Designing a helical minibinder against a cupin family protein

The site poses a problem of mixed chemistry. Its strands and loops set greasy side chains beside glutamates, serines and exposed backbone, so a binder has to cover nonpolar surface while leaving polar groups with a partner or access to water. The target is a quercetin dioxygenase-like cupin family protein from Alphaproteobacteria, possibly a single domain of it.

Target sequence: MTERRRVDPIAAAAGLAEMEFRELASFNEGGVGVFWSEAGGPSPWEMHPACEEMLQVLEGEIEVEILPEDGGPGEKTVVSEGEFIVIPRRCWHRQRLLKRTKELYLTPGSSEHSMEEDPRG

Starting binder: NEEAEELVMAIRWALAFIRRQLLRILRAIENPDEEDDEEFPEEVQELMDDIARLVRFVIRQMKKLAEAQ

In silico complex, binder last:
């Protein structure tokens, strides 16, 4: 029984290189982890067919764009320090770090990626 | 140029995702499910499929980057 139950994610991020993801715990069919990066993006589009994803901003600020499955217009949401966003399964999304940002993520195991302008079609 | 910068950023993200998926495979191999005695558990297969898609994605962006030169 070596699973961590209580973790300080800010302390866990100490010493990471930029864009080095550190997994802190398994959770259901995925994991909880942390990373940091300087401002930049956008990331590639990403979609998780089976499960939701959560992103929490520990420090900094990001913009998350989510495309609804039905083909409607995307939604852009700014997620500020201390806040989190839940991304529905099957929805393509991408993020842009608006400044140096440290994120905690809960990400399922399976994903798809795209650089298309609209990855749905 | 902006297109090249976007391609490089996409590659950086994808490589970080690949590394994470590889580390998840390592943990699954080192801590196998006691109920699952398959040599290649379903979880590991899904992670390997994800890595394959990510590798193909990286190759596509690298080709676009080379063509932009």
């Amino acid at each position: 029984m070596t699973e961590r139950r209580r973790v300080d994610p800010i302390a866990a991020a100490a010493g990471l290189a930029e864009m080095e993801f550190r997994e802190l715990a398994s959770f259901n069919e995925g994991g909880v982890g942390v990373f940091w990066s300087e401002a930049g993006g956008p990331s590639p589009w990403e979609m998780h067919p089976a499960c939701e994803e959560m992103l929490q901003v520990l420090e900094g600020e990001i913009e998350v764009e989510i495309l609804p499955e039905d083909g409607g217009p995307g939604e852009k949401t700014v997620v500020s320090e201390g806040e989190f966003i839940v991304i529905p399964r099957r929805c393509w999304h991408r993020q842009r770090l608006l400044k140096r940002t440290k994120e905690l993520y809960l990400t399922p195991g399976s994903s798809e990626h795209s650089m298309e302008e609209d990855p749905r079609g | 140029n902006e297109e090249a910068e976007e391609l490089v950023m996409a590659i950086r993200w994808a490589l970080a995702f690949i590394r994470r998926q590889l580390l998840r495979i390592l943990r699954a191999i080192e801590n196998p499910d006691e109920e699952d005695d398959e040599e290649f558990p379903e979880e590991v297969q899904e992670l390997m499929d994800d890595i394959a898609r990510l590798v193909r994605f990286v190759i596509r962006q690298m080709k676009k980057l080379a063509e932009a030169q």

The binder has 69 residues and meets the target with two helices. All structures and changes in binding described here are computed predictions, not measurements. Each mutant is made from the running best and compared with it. Residues belong to the binder unless marked as the target's.

1. Arg19Ser + Arg24Gln + Leu54Trp is predicted to diminish binding sharply. On the first helix, Arg19 gives up its salt bridge to target Glu20. Gln24 only grazes the region where arginine paired with target Glu23 and hydrogen-bonded to the backbone of target Thr107 and Pro108. On the second helix, Trp54 adds contact with target Pro44 and a hydrogen bond to target His113. Lost polar contacts or added bulk could be responsible.

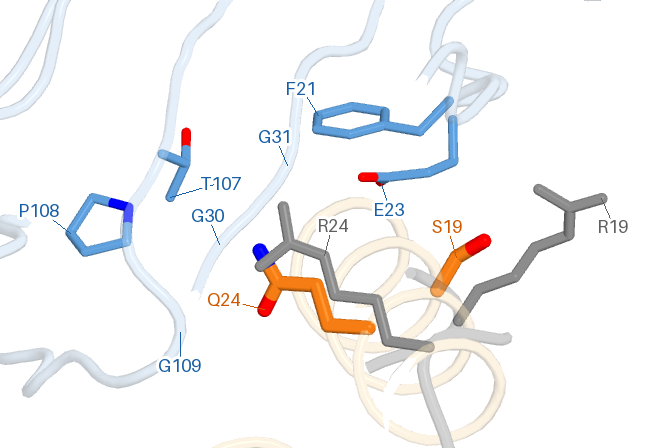
Arg24Gln and Arg19Ser near target Phe21, Glu23, Thr107 and Pro108, with old side chains gray, new ones orange and target residues blue. Here and below, any dashes link polar atoms that lie close in one sampled model; the text follows the consensus of the predictions, so the two can differ.

2. Arg12Leu + Arg53Tyr is predicted to be deleterious. Leu12 cannot keep the salt bridge to target Glu18. Tyr53, on the second helix, trades a hydrogen bond to the backbone of target Ser111 for packing along target His113, Ser114 and Met115. The binder shifts and Met9 and Ala10 lose contacts, which may offset the new packing.

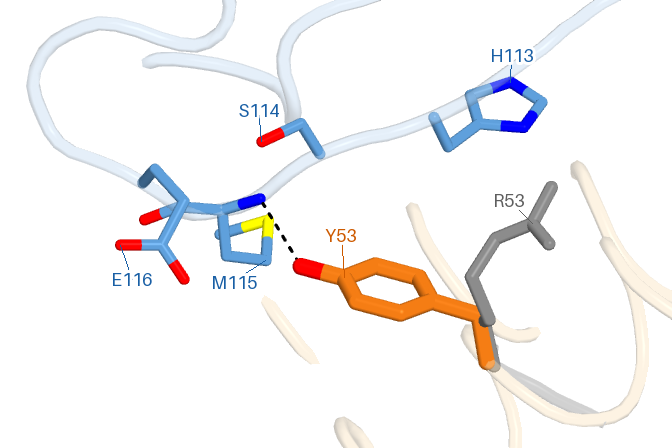
Arg53Tyr beside target His113, Ser114 and Met115, with the old binder overlaid on the new pose.

3. For Glu6Arg + Arg27Asn + Leu54Phe, the predicted effect is deleterious. Position 6 has little contact either way, while Asn27 drops the salt bridge to target Glu23. Phe54 reaches beyond target His113 to Pro44 and Met115, but the binder moves and Trp13 loses some packing. An aromatic ring at 54 may be too bulky, though neither ring has been tested alone.

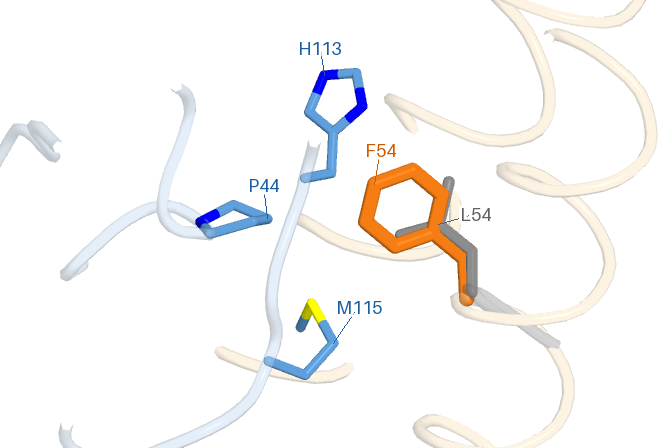
Leu54Phe among target Pro44, His113 and Met115, with the old binder overlaid on the new pose.

4. Phe17Gly is predicted to be neutral. It removes a first-helix ring that lies against target Phe21, Glu46 and His113, and glycine puts nothing in its place. The contacts do not explain this tolerance. The starting design remains the running best.

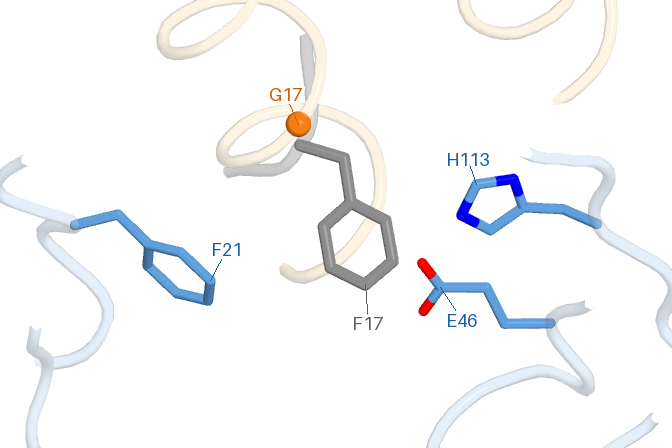
Phe17Gly beside target Phe21, Glu46 and His113.

5. Arg20Tyr is predicted to diminish binding. Arginine stretches from the first helix across target Phe21, Glu23, Tyr105 and Thr107. Tyrosine keeps the Phe21 contact and hydrogen-bonds to Glu23 but loses the rest, and nearby Arg24 sheds contacts too. A long, flexible cation probably suits this partly aromatic, partly acidic patch better than a rigid ring.

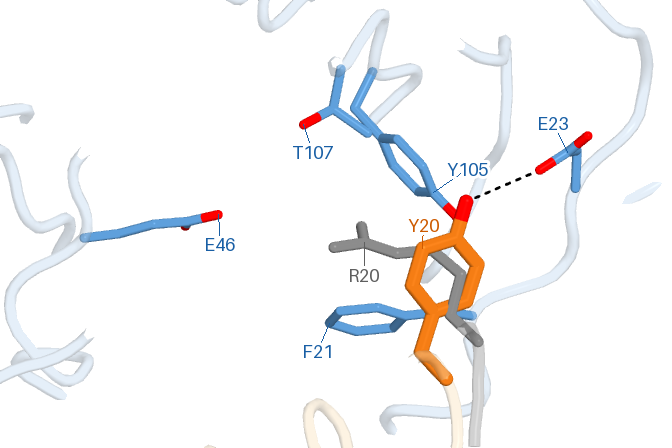
Arg20Tyr near target Phe21, Glu23, Tyr105 and Thr107.

6. Glu46Gln, on the binder's second helix, is predicted to be beneficial and becomes the running best. The glutamate has no stable contact, and glutamine merely brushes target Ser110. So little contact hardly explains the gain, though removing a negative charge near an acidic target may help.

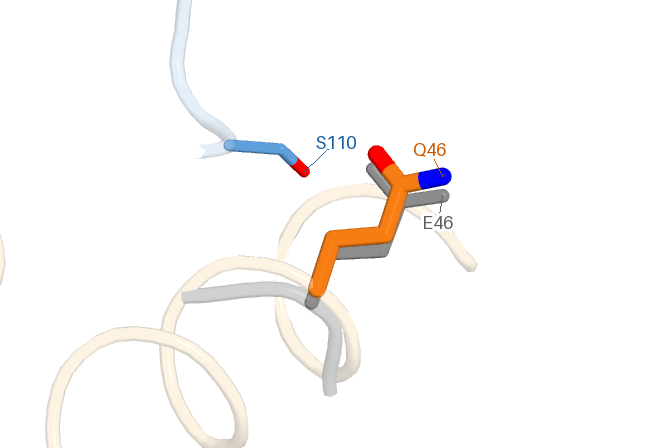
The binder's Glu46Gln beside target Ser110.

7. Trp13Tyr + Gln21Lys is predicted to boost binding, and both first-helix edits are carried forward. Tyr13 stays against target Met19, Ser43 and Pro44 but gives up tryptophan's contacts with target Phe21, Phe35 and Gln95. Lys21 keeps the hydrogen bond to the backbone of target Gly109 and adds one to target Ser111. Better anchoring of that loop is plausible, but the smaller ring could also contribute.

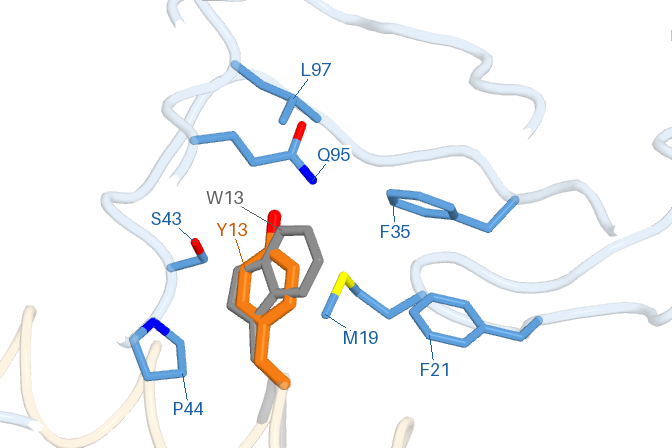
Trp13Tyr among target Met19, Phe21, Phe35, Ser43, Pro44 and Gln95.

8. The prediction for Asp50Glu is deleterious. Aspartate, on the second helix, hydrogen-bonds to the backbone of target Ser111. The longer glutamate rests on target Ser110 instead, and Arg20 and Arg24 lose touch with target Thr107. In this setting, the extra methylene seems to disturb the fit along the loop.

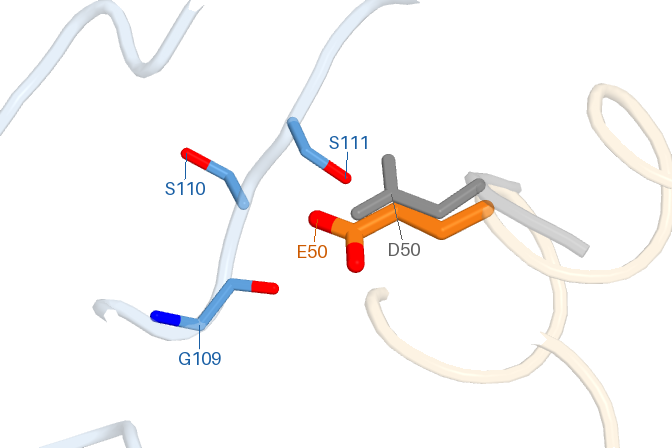
Asp50Glu beside target Gly109, Ser110 and Ser111.

9. Met9Thr + Asp50Glu is also predicted to diminish binding. Methionine lies on the target loop at Gly40 and Gly41, which the shorter threonine scarcely reaches. Glu50 keeps the backbone bond to target Ser111 this time, so losing that bond cannot be the whole story. In both Glu50 mutants, Gln46 loses contact with target Ser110.

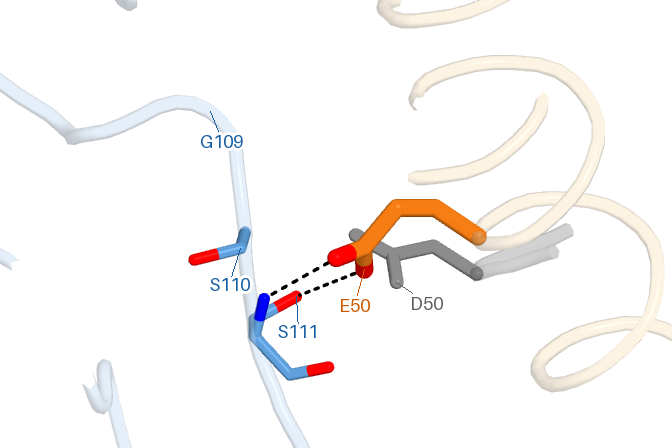
Asp50Glu in the double mutant, near target Gly109, Ser110 and Ser111.

10. Ala14Leu + Arg24Leu + Phe57Leu is predicted to be beneficial, giving a new running best. Leu14 reaches from the first helix to target Pro44, which alanine did not. Leu57, on the second, keeps only target His113 from phenylalanine's broader footprint. Leu24 rests against target Glu23 without arginine's polar bonds, and Arg20 now forms a salt bridge to that glutamate. Repacking around the proline and this exchange of partners may both help, but no edit can be credited alone.

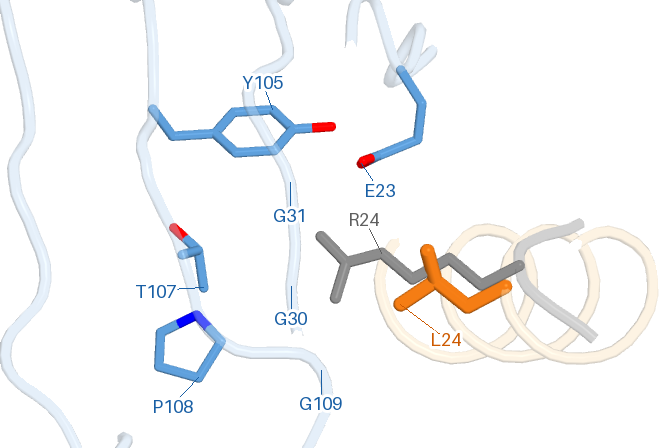
Arg24Leu near target Glu23, Gly30, Thr107 and Pro108.

11. Arg20Ser + Lys21His + Arg27Lys is predicted to be deleterious. Ser20 is too short to keep the salt bridge to target Glu23 or the bonds to the backbone of target Thr107 and Pro108. His21 lets go of target Gly109 and Ser111, and Lys27 loses arginine's hydrogen bonds to target Ser26 and Gly30. Much of the polar network disappears at once, a likely cause.

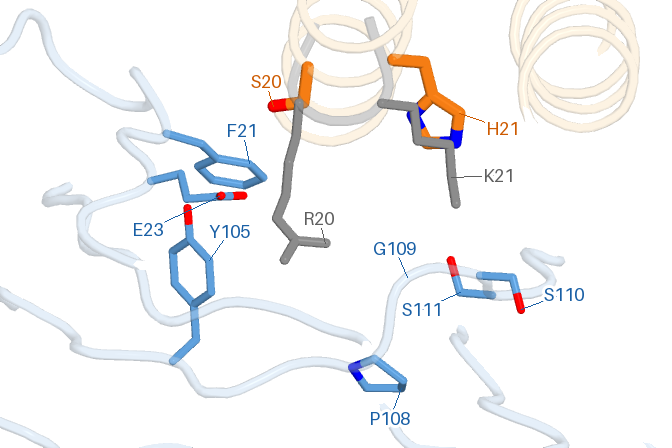
Arg20Ser and Lys21His near target Phe21, Glu23, Pro108, Gly109 and Ser111.

12. Glu42Asp + Asp50Glu comes out neutral in the prediction and is not kept. Position 42, on the second helix, has no lasting contact either way. Glu50 hydrogen-bonds to target Ser110 and Ser111 but sits near the like charge of target Glu112, which Arg53 now pairs with. Gln46 also bonds to target Ser110. The cost of Glu50 thus appears to depend on its surroundings.

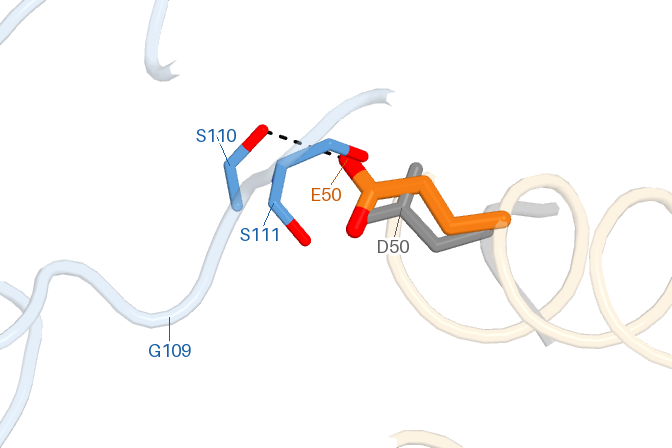
Asp50Glu against target Gly109, Ser110 and Ser111.

13. Arg12Glu + Ala16Thr is predicted to leave binding about the same. Reversing the charge at 12 breaks the salt bridge to target Glu18, and the glutamate lies on target Met19 instead. Thr16 touches target Phe21, as alanine does. The bridge seems dispensable, perhaps because water competes for those charges.

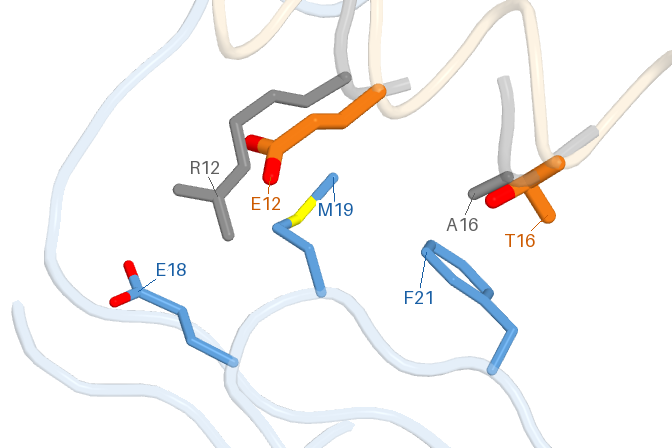
Arg12Glu and Ala16Thr beside target Glu18, Met19 and Phe21.

14. Ala16Gln + Arg19Lys is predicted to be neutral. Gln16 adds contact with target Glu20 and a hydrogen bond to the backbone of target Phe21. Lys19 keeps arginine's bond to that backbone but loses the salt bridge to target Glu20. Gains and losses may cancel, or both may be small.

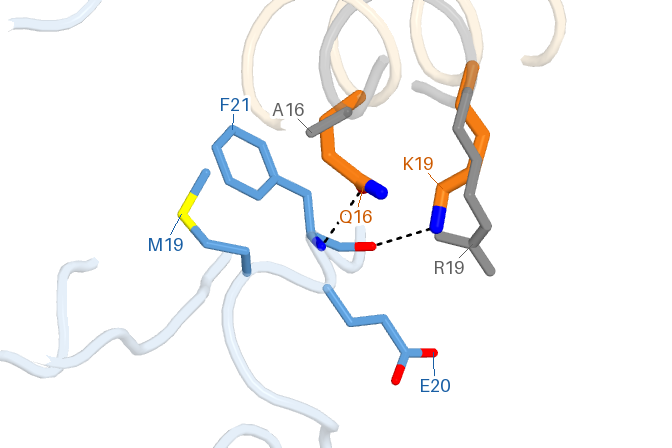
Ala16Gln and Arg19Lys along target Met19, Glu20 and Phe21.

15. Arg19Lys alone has a neutral predicted effect. Here lysine keeps the salt bridge to target Glu20 and drops the backbone bond to target Phe21, the reverse of the previous mutant. Neither interaction appears decisive.

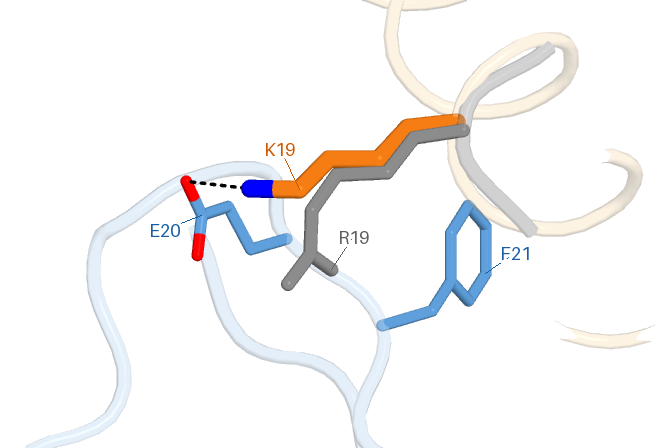
Arg19Lys beside target Glu20 and Phe21.

16. Ala16Gln alone is likewise predicted to be neutral. Glutamine keeps alanine's packing on target Phe21 and bonds to its backbone, while Phe17 loses that ring and Arg12 and Arg19 lose their salt bridges. The new bond may simply be paid for by its neighbors.

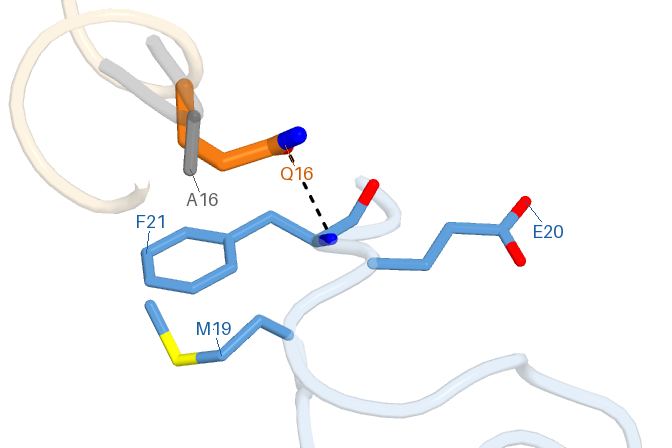
Ala16Gln near target Met19, Glu20 and Phe21.

17. Glu6Asp is predicted to make no real difference to binding. Near the start of the first helix, glutamate rests on target Pro42, while the shorter aspartate only skims target Gly41. This peripheral contact probably contributes little.

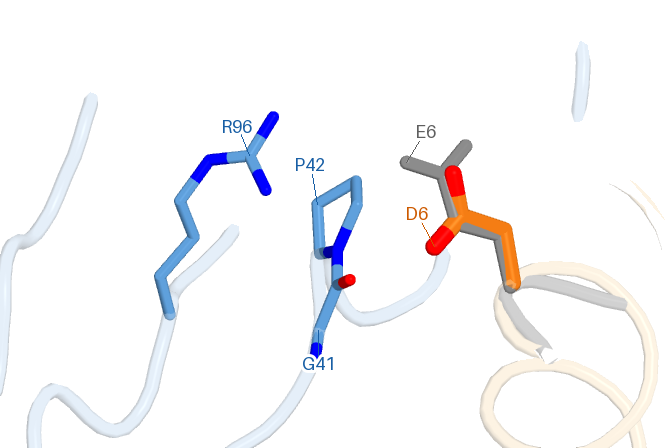
Glu6Asp near target Gly41, Pro42 and Arg96.

18. For Leu14Ile + Arg19Ala, the prediction is neutral, and the running best stays as it is. Isoleucine covers target Pro44 as leucine does. Ala19 abandons target Glu20 and Phe21 altogether, which suggests that losing Arg19 is not the main problem in the first mutant.

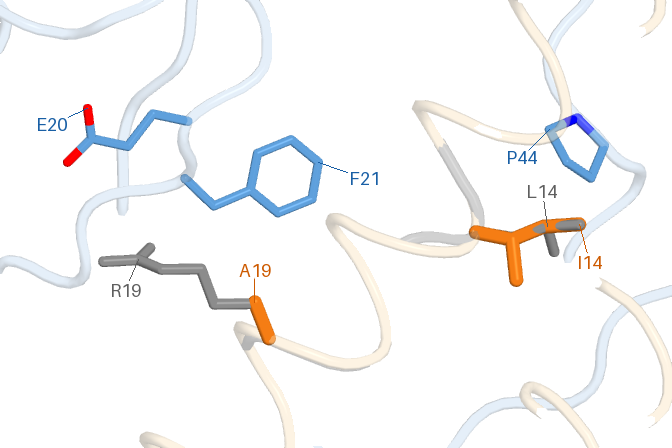
Leu14Ile and Arg19Ala with target Glu20, Phe21 and Pro44.

19. Arg19Leu + Arg20Leu + Arg27His is predicted to diminish binding. Leu19 and His27 make no lasting contact. Leu20 retains target Phe21 but cannot supply the salt bridge to target Glu23 or the hydrogen bonds to the backbone. Since alanine is tolerated at 19, positions 20 and 27 are the likelier causes.

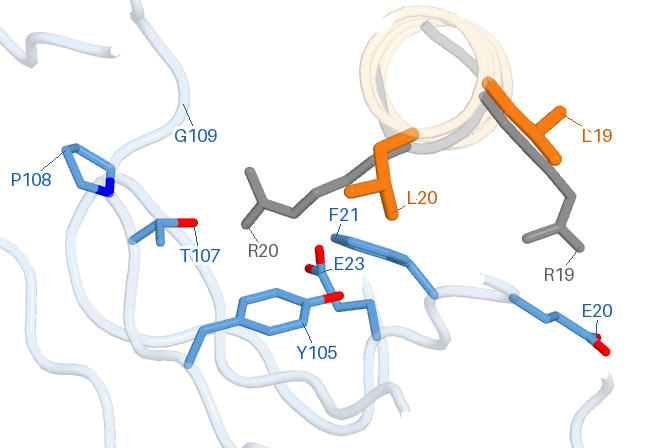
Arg20Leu and Arg19Leu near target Glu20, Phe21, Glu23, Tyr105 and Thr107.

The best design overall is mutant 10, which carries Trp13Tyr + Ala14Leu + Gln21Lys + Arg24Leu + Glu46Gln + Phe57Leu. It is predicted to bind far better than the start, and its interface is modelled with confidence.

Final binder: NEEAEELVMAIRYLLAFIRRKLLLILRAIENPDEEDDEEFPEEVQQLMDDIARLVRLVIRQMKKLAEAQ

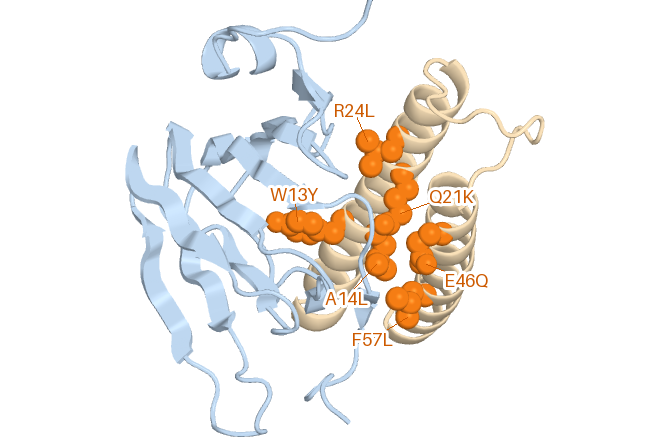
The final complex, with the target pale blue, the binder pale orange and side chains that differ from the start as orange spheres.

The predictions favor a binder that pairs long polar side chains with moderately sized nonpolar ones. Arg20 has the strongest case: it spans target Phe21 and Tyr105, pairs with target Glu23 and bonds to nearby backbone, and every mutant replacing it fares worse. Lys21 and Asp50 hold the target loop from Gly109 to Ser111, with neutral glutamine preferred to glutamate at binder position 46. Arg27 looks worth keeping, although it is never changed alone.

For packing, the favored set is Tyr13 against target Met19 and Pro44, leucine or isoleucine at 14 on the same proline, Leu24 beside target Glu23, and Leu54 and Leu57 on target His113. Positions 6, 12, 16 and 19 accept some variation, and Phe17 is dispensable in the starting design despite its contacts. The predictions argue against replacing Arg20, against lengthening Asp50, which is neutral at best, and more tentatively against aromatic rings at 53 or 54.